Improving a nanobody against LmbU, mutation by mutation

The starting design is a nanobody modelled against a mostly helical patch of LmbU, a protein from Actinomycetes.

Target sequence, which may be a single domain of the protein: MTKRSLTAVTRPTAGDSHRAAAPTSDRILTTRVGLQIPEAVTFDGWERAGTHLSRIIDTSSWCLGDWLVFGKRRYQDRYRRAVDAVGLDYQTLRNYAWVAGRFELSRRRESLSFQHHAEVAALPAETQDYWLDVAQEGGWSRSALRRAVRDAARRASAGSASVALPRVLVPQDNVELWRRAARYAERDLGPWVIETLNQAAARALG

Starting nanobody: QVQLVESGGGLVQAEGSLRLSCLVSGDTLGIYAIGWYRQAPGKQREFVARILFNGMIDYADSVRGRFTISKDNSKKTLYLQMGSLQPEDTAVYYCRLRDPKSYWGQGTQVTVSS

Backbone model:
Amino acid sequence: MTKRSLTAVTRPTAGDSHRAAAPTSDRILTTRVGLQIPEAVTFDGWERAGTHLSRIIDTSSWCLGDWLVFGKRRYQDRYRRAVDAVGLDYQTLRNYAWVAGRFELSRRRESLSFQHHAEVAALPAETQDYWLDVAQEGGWSRSALRRAVRDAARRASAGSASVALPRVLVPQDNVELWRRAARYAERDLGPWVIETLNQAAARALG
Amino acid sequence: QVQLVESGGGLVQAEGSLRLSCLVSGDTLGIYAIGWYRQAPGKQREFVARILFNGMIDYADSVRGRFTISKDNSKKTLYLQMGSLQPEDTAVYYCRLRDPKSYWGQGTQVTVSS
């Protein structure tokens, strides 16, 4: 997790050979209620400030997500009051917490935005790591990443003939029993369920 | 179990050329990507070039225009044609396959003398 203060350095640019160089005191300053933008600021200075602000937004999204995940687990009744006091929209808070909960700190890529991670948050961890590597190494935009992930999902559907099962409500005690059985067999729950159902089907039809 | 075997490395003069090969063996049921990485002495391993499952090719900026990646599915072989080689291209070159799990080869040394 990266927390950095915004420090913008504005240097004179040689964008117009007939203009005097910009003064060294033309820095953009952040206040609690806005930016102080000197009239002399260069396009490069303005552009760098925007990039830095974007990083602050990403950092805040991650940190707030982590804060929410931790608080929900630990503080019960006090959690809701503290979250309400932050004043952010419920849907926004839910999205931050969901994405943050899908990525351990060590797997988050500083060179990619929060939104890049959001695009792959629903995928299994190894698949998340694959897409993040590719996006990072190729310099992909969020939109390019989204498109590639959709293309891969379309290919997987065509190649595997997978069908979604209907939603089944399962008593919690049954799920816990199944988890114990999977652990005993040294399998993850998902693969264990599939194999167990396949075996039951084979026995029934045989 | 996937195995990757690189070959084609060696010593070459600056501005010269080499072609690297990576033979893929074992059961590969769904390749997401296959590509080349390299590691110079004392440096982090870095991306060089990659072919994705849909045929899209990425190159690192440092090799774009000089290197060409290709594959031959019938021979299960990935290639890297390296041209206009410079001393800074000196590194151990690795083949990597993703499904999405990573498989790495042992590497092949490329040395470019000035």

Every structure and every change in binding described here is predicted, not measured. Numbering runs sequentially along each chain rather than by an antibody scheme, and all residues numbered 126 or higher belong to the target.

All three binding loops take part. In CDR1, Y32 and A33 rest against target Y130, with Y32 adding a backbone hydrogen bond. In CDR2, R50 touches target V134 and forms a salt bridge with E137, L52 and M56 lie against W140, D58 hydrogen-bonds to W140, and F53 covers D151, A152 and R155. In CDR3, R96 and R98 pair with target D133, while P100 sits on E126, T127 and Y130. Framework residues Y37 and F47 meet target E137. Each design is built on, and compared with, the best so far, called the template.

1. I31M+R50L+R98K changes I31, which grazes target R155, and the arginines that pair with target E137 and D133. When these mutations are applied, binding is predicted to weaken sharply. No reliable pose emerges. Leucine cannot replace a salt bridge and lysine has a shorter reach than arginine, so poorer pairing with the acids is a plausible cause.

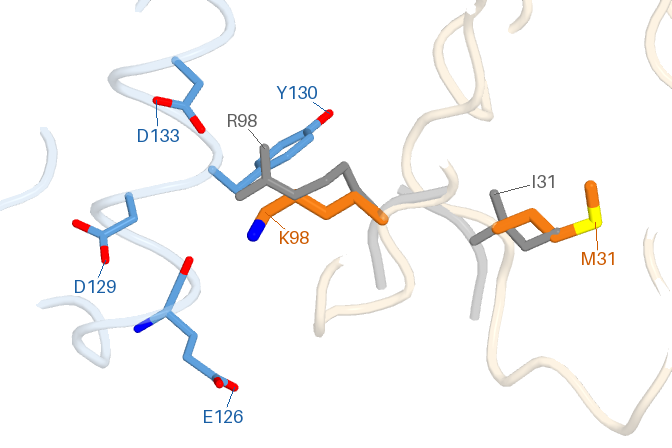
R98K and I31M overlaid on the template pose, with old side chains gray, new ones orange, and target E126, D129, Y130 and D133 blue. Here and below, any dashes link polar atoms that lie close in one sampled model; a bond that most other predictions lack is treated as absent in the text.

2. Y32F+A33R+R50P+L52F alters two contacts with target Y130, the salt bridge to E137 and a contact with W140. Compared with the template, it produces far looser predicted binding. The binder cannot be placed with confidence. Arginine may crowd the space alanine occupied, and proline may distort the backbone, but the effects cannot be separated.

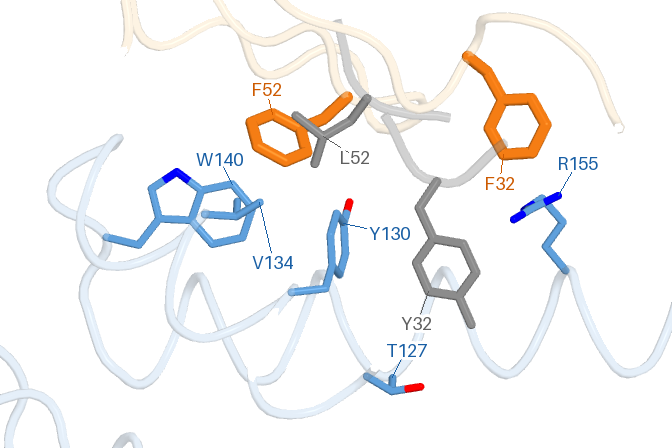
Y32F and L52F on the template pose, with target Y130, V134 and W140.

3. R50M+F53Y+R98H replaces the arginines facing target E137 and D133 and adds a hydroxyl to the ring lying on A152. The predicted verdict is a heavy loss. The pose is uncertain, though giving up two positive charges beside an acidic helix is a likely cost.

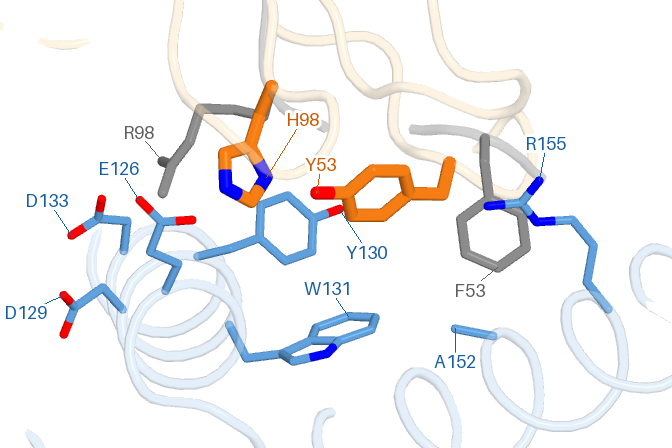
F53Y and R98H on the template pose, with target Y130, D133, A152 and R155.

4. P100L replaces the CDR3 proline that touches target E126, T127 and Y130. After this mutation, the binder is expected to hold on more tightly than the template does. L100 touches only E126, and Y32 and A33 no longer lie snugly against Y130, but I31 now reaches that ring and R96 gains a salt bridge to E137. The benefit may come from this wider adjustment. P100L enters the template.

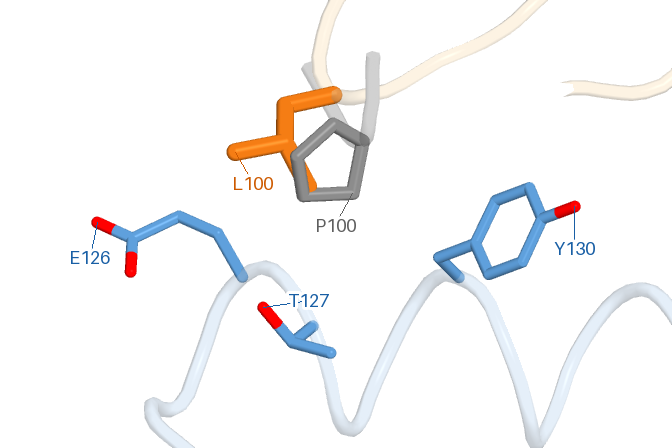
P100L with target E126, T127 and Y130.

5. N54G removes a CDR2 side chain that hydrogen-bonds to target D151. Its computed affinity comes out far behind the template's. No dependable pose is found. The missing bond may matter in this template, or glycine may leave the loop too flexible.

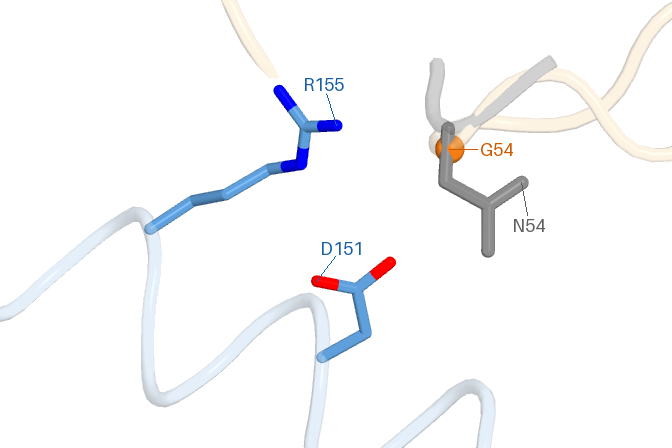
N54G on the template pose, with target D151 and R155.

6. F53H+N54A+R98Y+D99S changes the ring now on target W131, A152 and R155, the hydrogen bond to D151, a salt bridge to D133, and a CDR3 aspartate that skims Y130. With these mutations, modelled contact with the target weakens greatly. The binder's position is unresolved, perhaps because two polar links go at once.

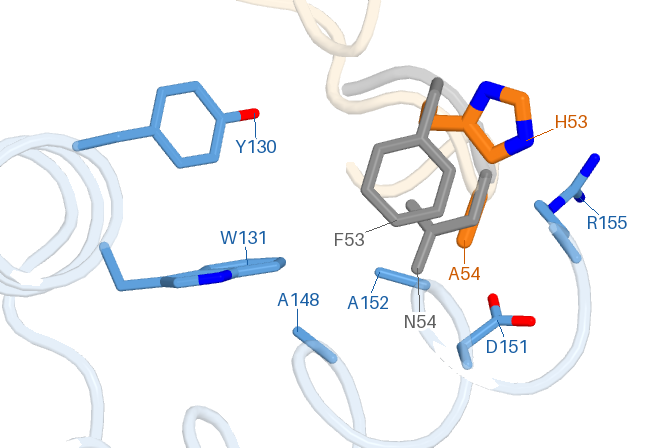
F53H and N54A on the template pose, with target W131, D151, A152 and R155.

7. R50M+D58W+L100Q replaces residues that contact target V134 and E137, G138 and W140, and E126, respectively. It produces much looser predicted binding than the template. There is no trustworthy pose, but methionine lacks the charge to pair with E137, and tryptophan may be too large for position 58.

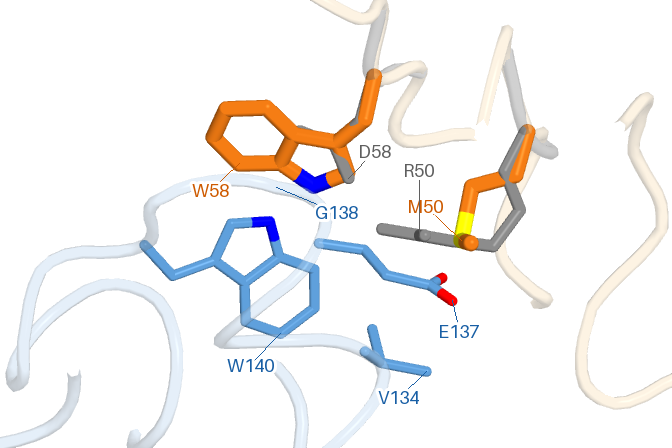
D58W and R50M on the template pose, with target V134, E137, G138 and W140.

8. Y32L+A33Q+F53I+D58T alters two CDR1 neighbours of target Y130, the ring against W131, and the aspartate bonded to W140. The computed verdict is a large loss. No clear binding mode remains. Removing two aromatic rings while enlarging position 33 may spoil the fit.

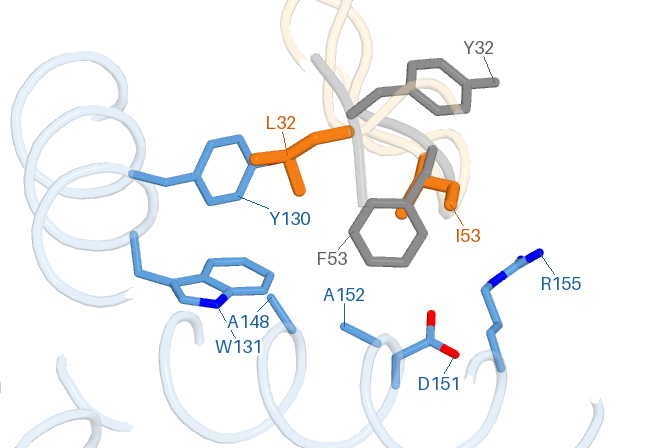
F53I and Y32L on the template pose, with target Y130, W131, A152 and R155.

9. I31L+F53D+L100P changes I31, on target Y130, W131 and A152, and F53, on W131, A152 and R155, and restores the proline beside E126. Afterwards, the binder is predicted to hold on more tightly than the template does. The pose shifts: D53 forms a salt bridge with R155, L31 lies on Y130 and W131, P100 recovers its original contacts, and A33 returns to Y130. The links from N54 to D151 and from R96 to E137 disappear, so neither seems indispensable. The new charge pair is an appealing explanation, though it is not tested alone. This design becomes the template.

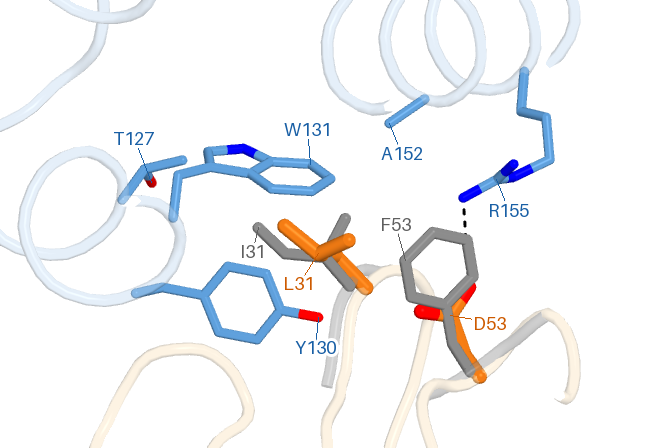
I31L and F53D, with the old binder laid onto the new pose beside target Y130, W131, A152 and R155.

10. L29Y changes a CDR1 residue with no consistent target contact. Its predicted affinity comes out about even with the template's. Tyrosine finds no lasting partner either, which suggests that the position lies outside the interface. The mutation is not kept.

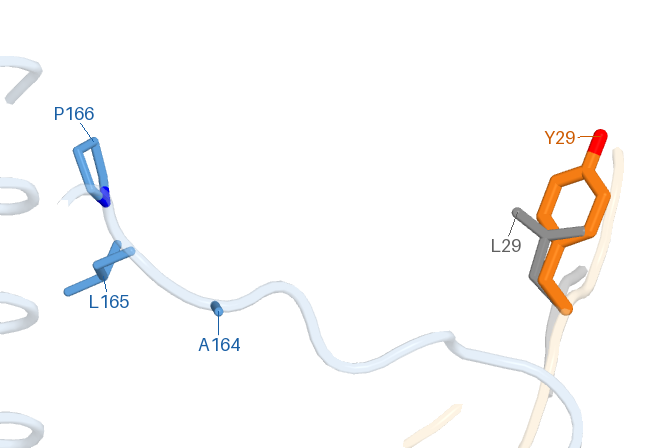
L29Y with target A164, L165 and P166.

11. L29N+R50H+M56I+D99R changes R50, on target V134 and E137, M56, on W140, and two residues with no regular contact. When it is applied, binding is expected to strengthen. H50 still touches V134 and makes a hydrogen bond to E137 in place of the salt bridge, I56 stays on W140, and N29 and R99 find no stable partner. Position 50 therefore seems able to manage with a hydrogen-bond donor other than arginine. The contacts do not explain the gain, although R99 might suit the acidic surface from a distance. All four mutations enter the template.

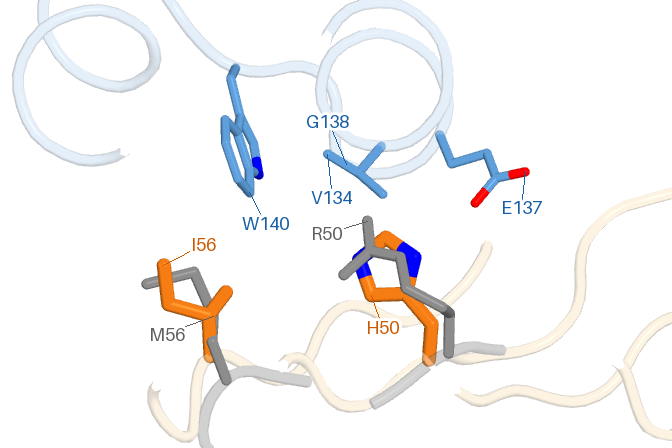
R50H and M56I with target V134, E137, G138 and W140.

12. L31I+R98M+K101E alters the leucine on target Y130 and W131, the arginine now bridging D133 and E137, and a CDR3 lysine that brushes E126. Compared with the template, it produces far looser computed binding. No pose is convincing. Removing one positive charge and reversing another probably suits this acidic helix poorly.

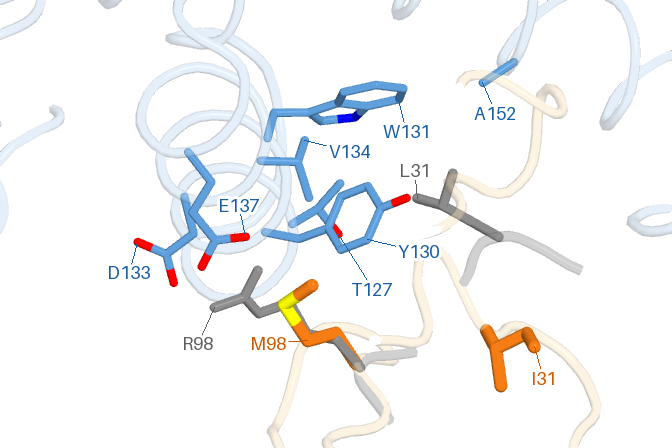
R98M and L31I on the template pose, with target Y130, W131, D133 and E137.

13. A33G+L52N+P100T changes two residues resting on target Y130 and the leucine on V134 and W140. The predicted verdict is a steep loss. The binder has no well-defined placement. Each mutation shrinks a nonpolar side chain or makes it more polar, which may erode the hydrophobic contact.

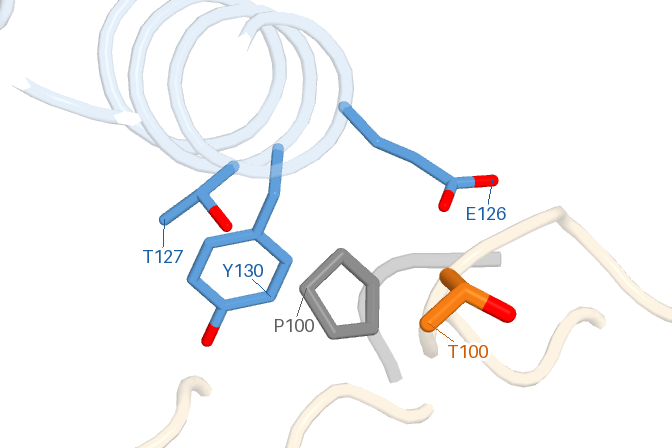
P100T on the template pose, with target E126, T127 and Y130.

14. L52F alone enlarges the CDR2 leucine that lies against target V134 and W140. After it, the modelled binder holds on much more loosely than the template does. F52 keeps both contacts and also reaches Y130, but I56 loses its contact with W140. The ring may crowd its neighbour, showing that an extra contact need not improve the overall fit.

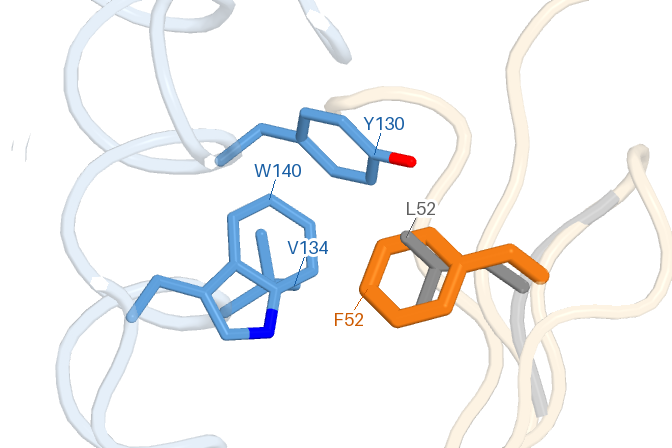
L52F with target Y130, V134 and W140.

15. L52P puts proline at the same site on target V134 and W140. Its predicted affinity comes out far behind the template's. No reliable pose results. Proline offers less reach and constrains the backbone, so together with L52F this suggests a site matched to leucine's size and shape.

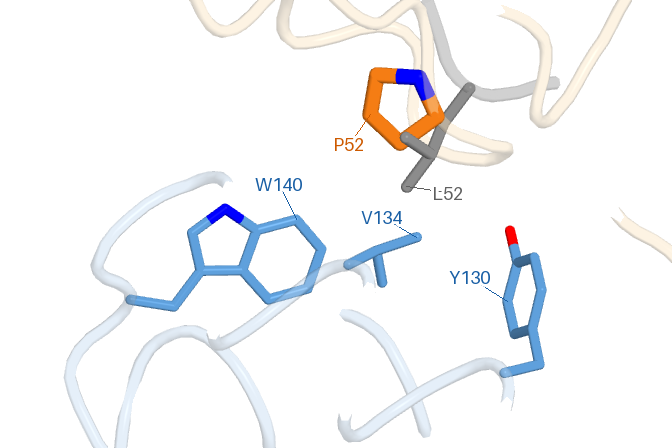
L52P on the template pose, with target Y130, V134 and W140.

16. L31V+D53L+P100G changes the leucine on target Y130 and W131, the aspartate paired with R155, and the proline on E126, T127 and Y130. With these applied, binding is expected to weaken severely. The pose is in doubt. Smaller side chains around Y130 and the missing charge pair could both contribute.

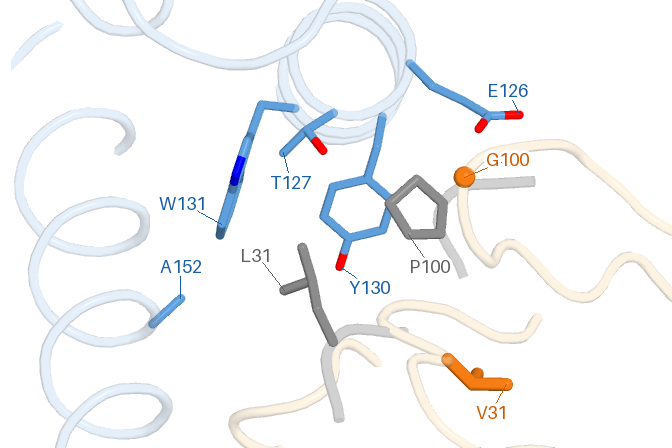
P100G and L31V on the template pose, with target E126, T127, Y130 and W131.

17. H50Y+D53E+N54S+K101N replaces partners of target E137 and R155, plus residues only lightly touching R155 and E126. It produces much looser predicted binding than the template. The complex is too uncertain to interpret. Glutamate keeps the charge at 53, so its extra length or tyrosine's bulk at 50 may be involved.

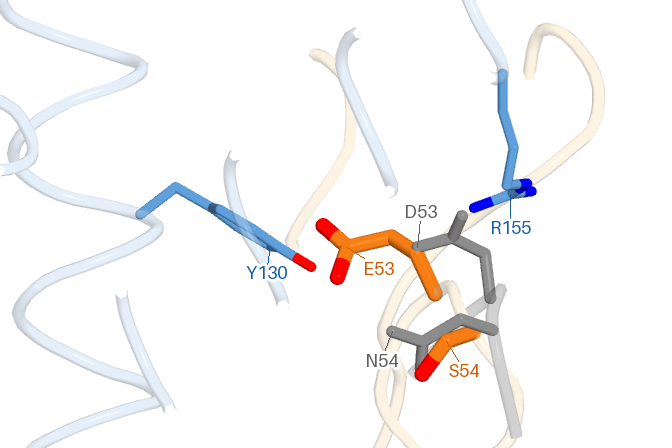
D53E and N54S on the template pose, with target Y130 and R155.

18. A33H+D53N+K101N changes the alanine on target Y130, the aspartate bridging to R155, and the lysine near E126. The computed verdict is a major loss. No settled pose appears. Histidine may be too bulky beside Y130, and neutral asparagine cannot form the salt bridge.

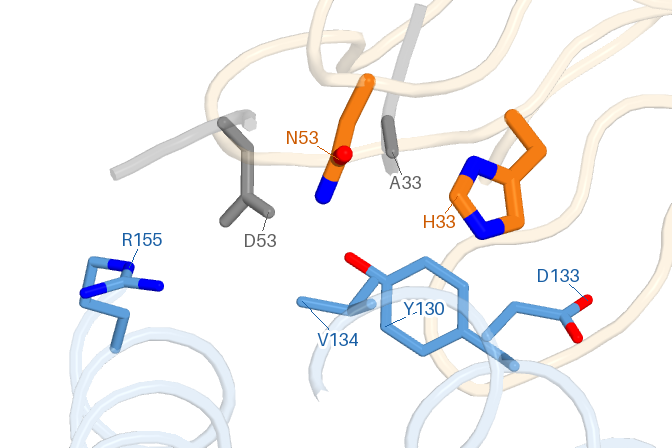
A33H and D53N with target Y130, D133, V134 and R155.

The best overall is design 11, with this sequence: QVQLVESGGGLVQAEGSLRLSCLVSGDTNGLYAIGWYRQAPGKQREFVAHILDNGIIDYADSVRGRFTISKDNSKKTLYLQMGSLQPEDTAVYYCRLRRPKSYWGQGTQVTVSS

It differs from the start by L29N+I31L+R50H+F53D+M56I+D99R, with position 100 back to proline. It is predicted to bind far better than the starting design, and confidence in its modelled interface is moderate.

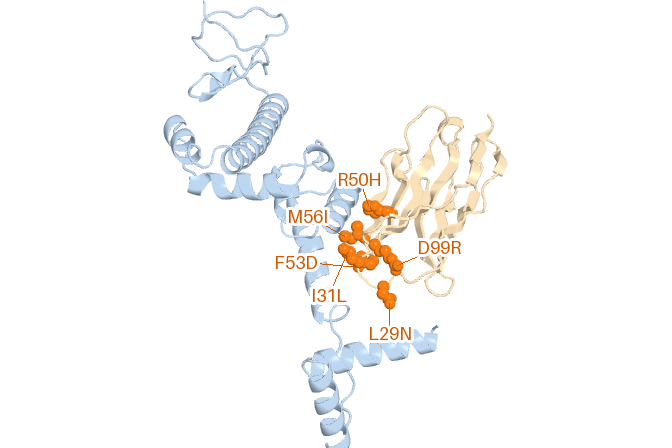
The whole final complex, with the target pale blue, the binder pale orange, and side chains that differ from the start as orange spheres.

The predictions favor a binder that complements the target's charges and fits closely around its aromatic residues. Acidic target D133 and E137 are met by arginines at binder positions 96 and 98, hydrogen-bonding H50 and Y37, and the ring of F47, while basic target R155 is met by aspartate at 53. Around target Y130, the favored set is leucine at 31, a backbone hydrogen bond from 32, a small alanine at 33 and proline at 100. Target W140 takes aliphatic side chains at 52 and 56 and a hydrogen bond with D58. Position 29 appears tolerant.

The clearest predicted penalties, each from a single mutation, are phenylalanine or proline at 52 and, in an earlier template, glycine at 54. Evidence from combined mutations is less direct, but it favors keeping R98 and D53, and avoiding bulk at 33, a nonpolar residue at 50 and added negative charge in CDR3.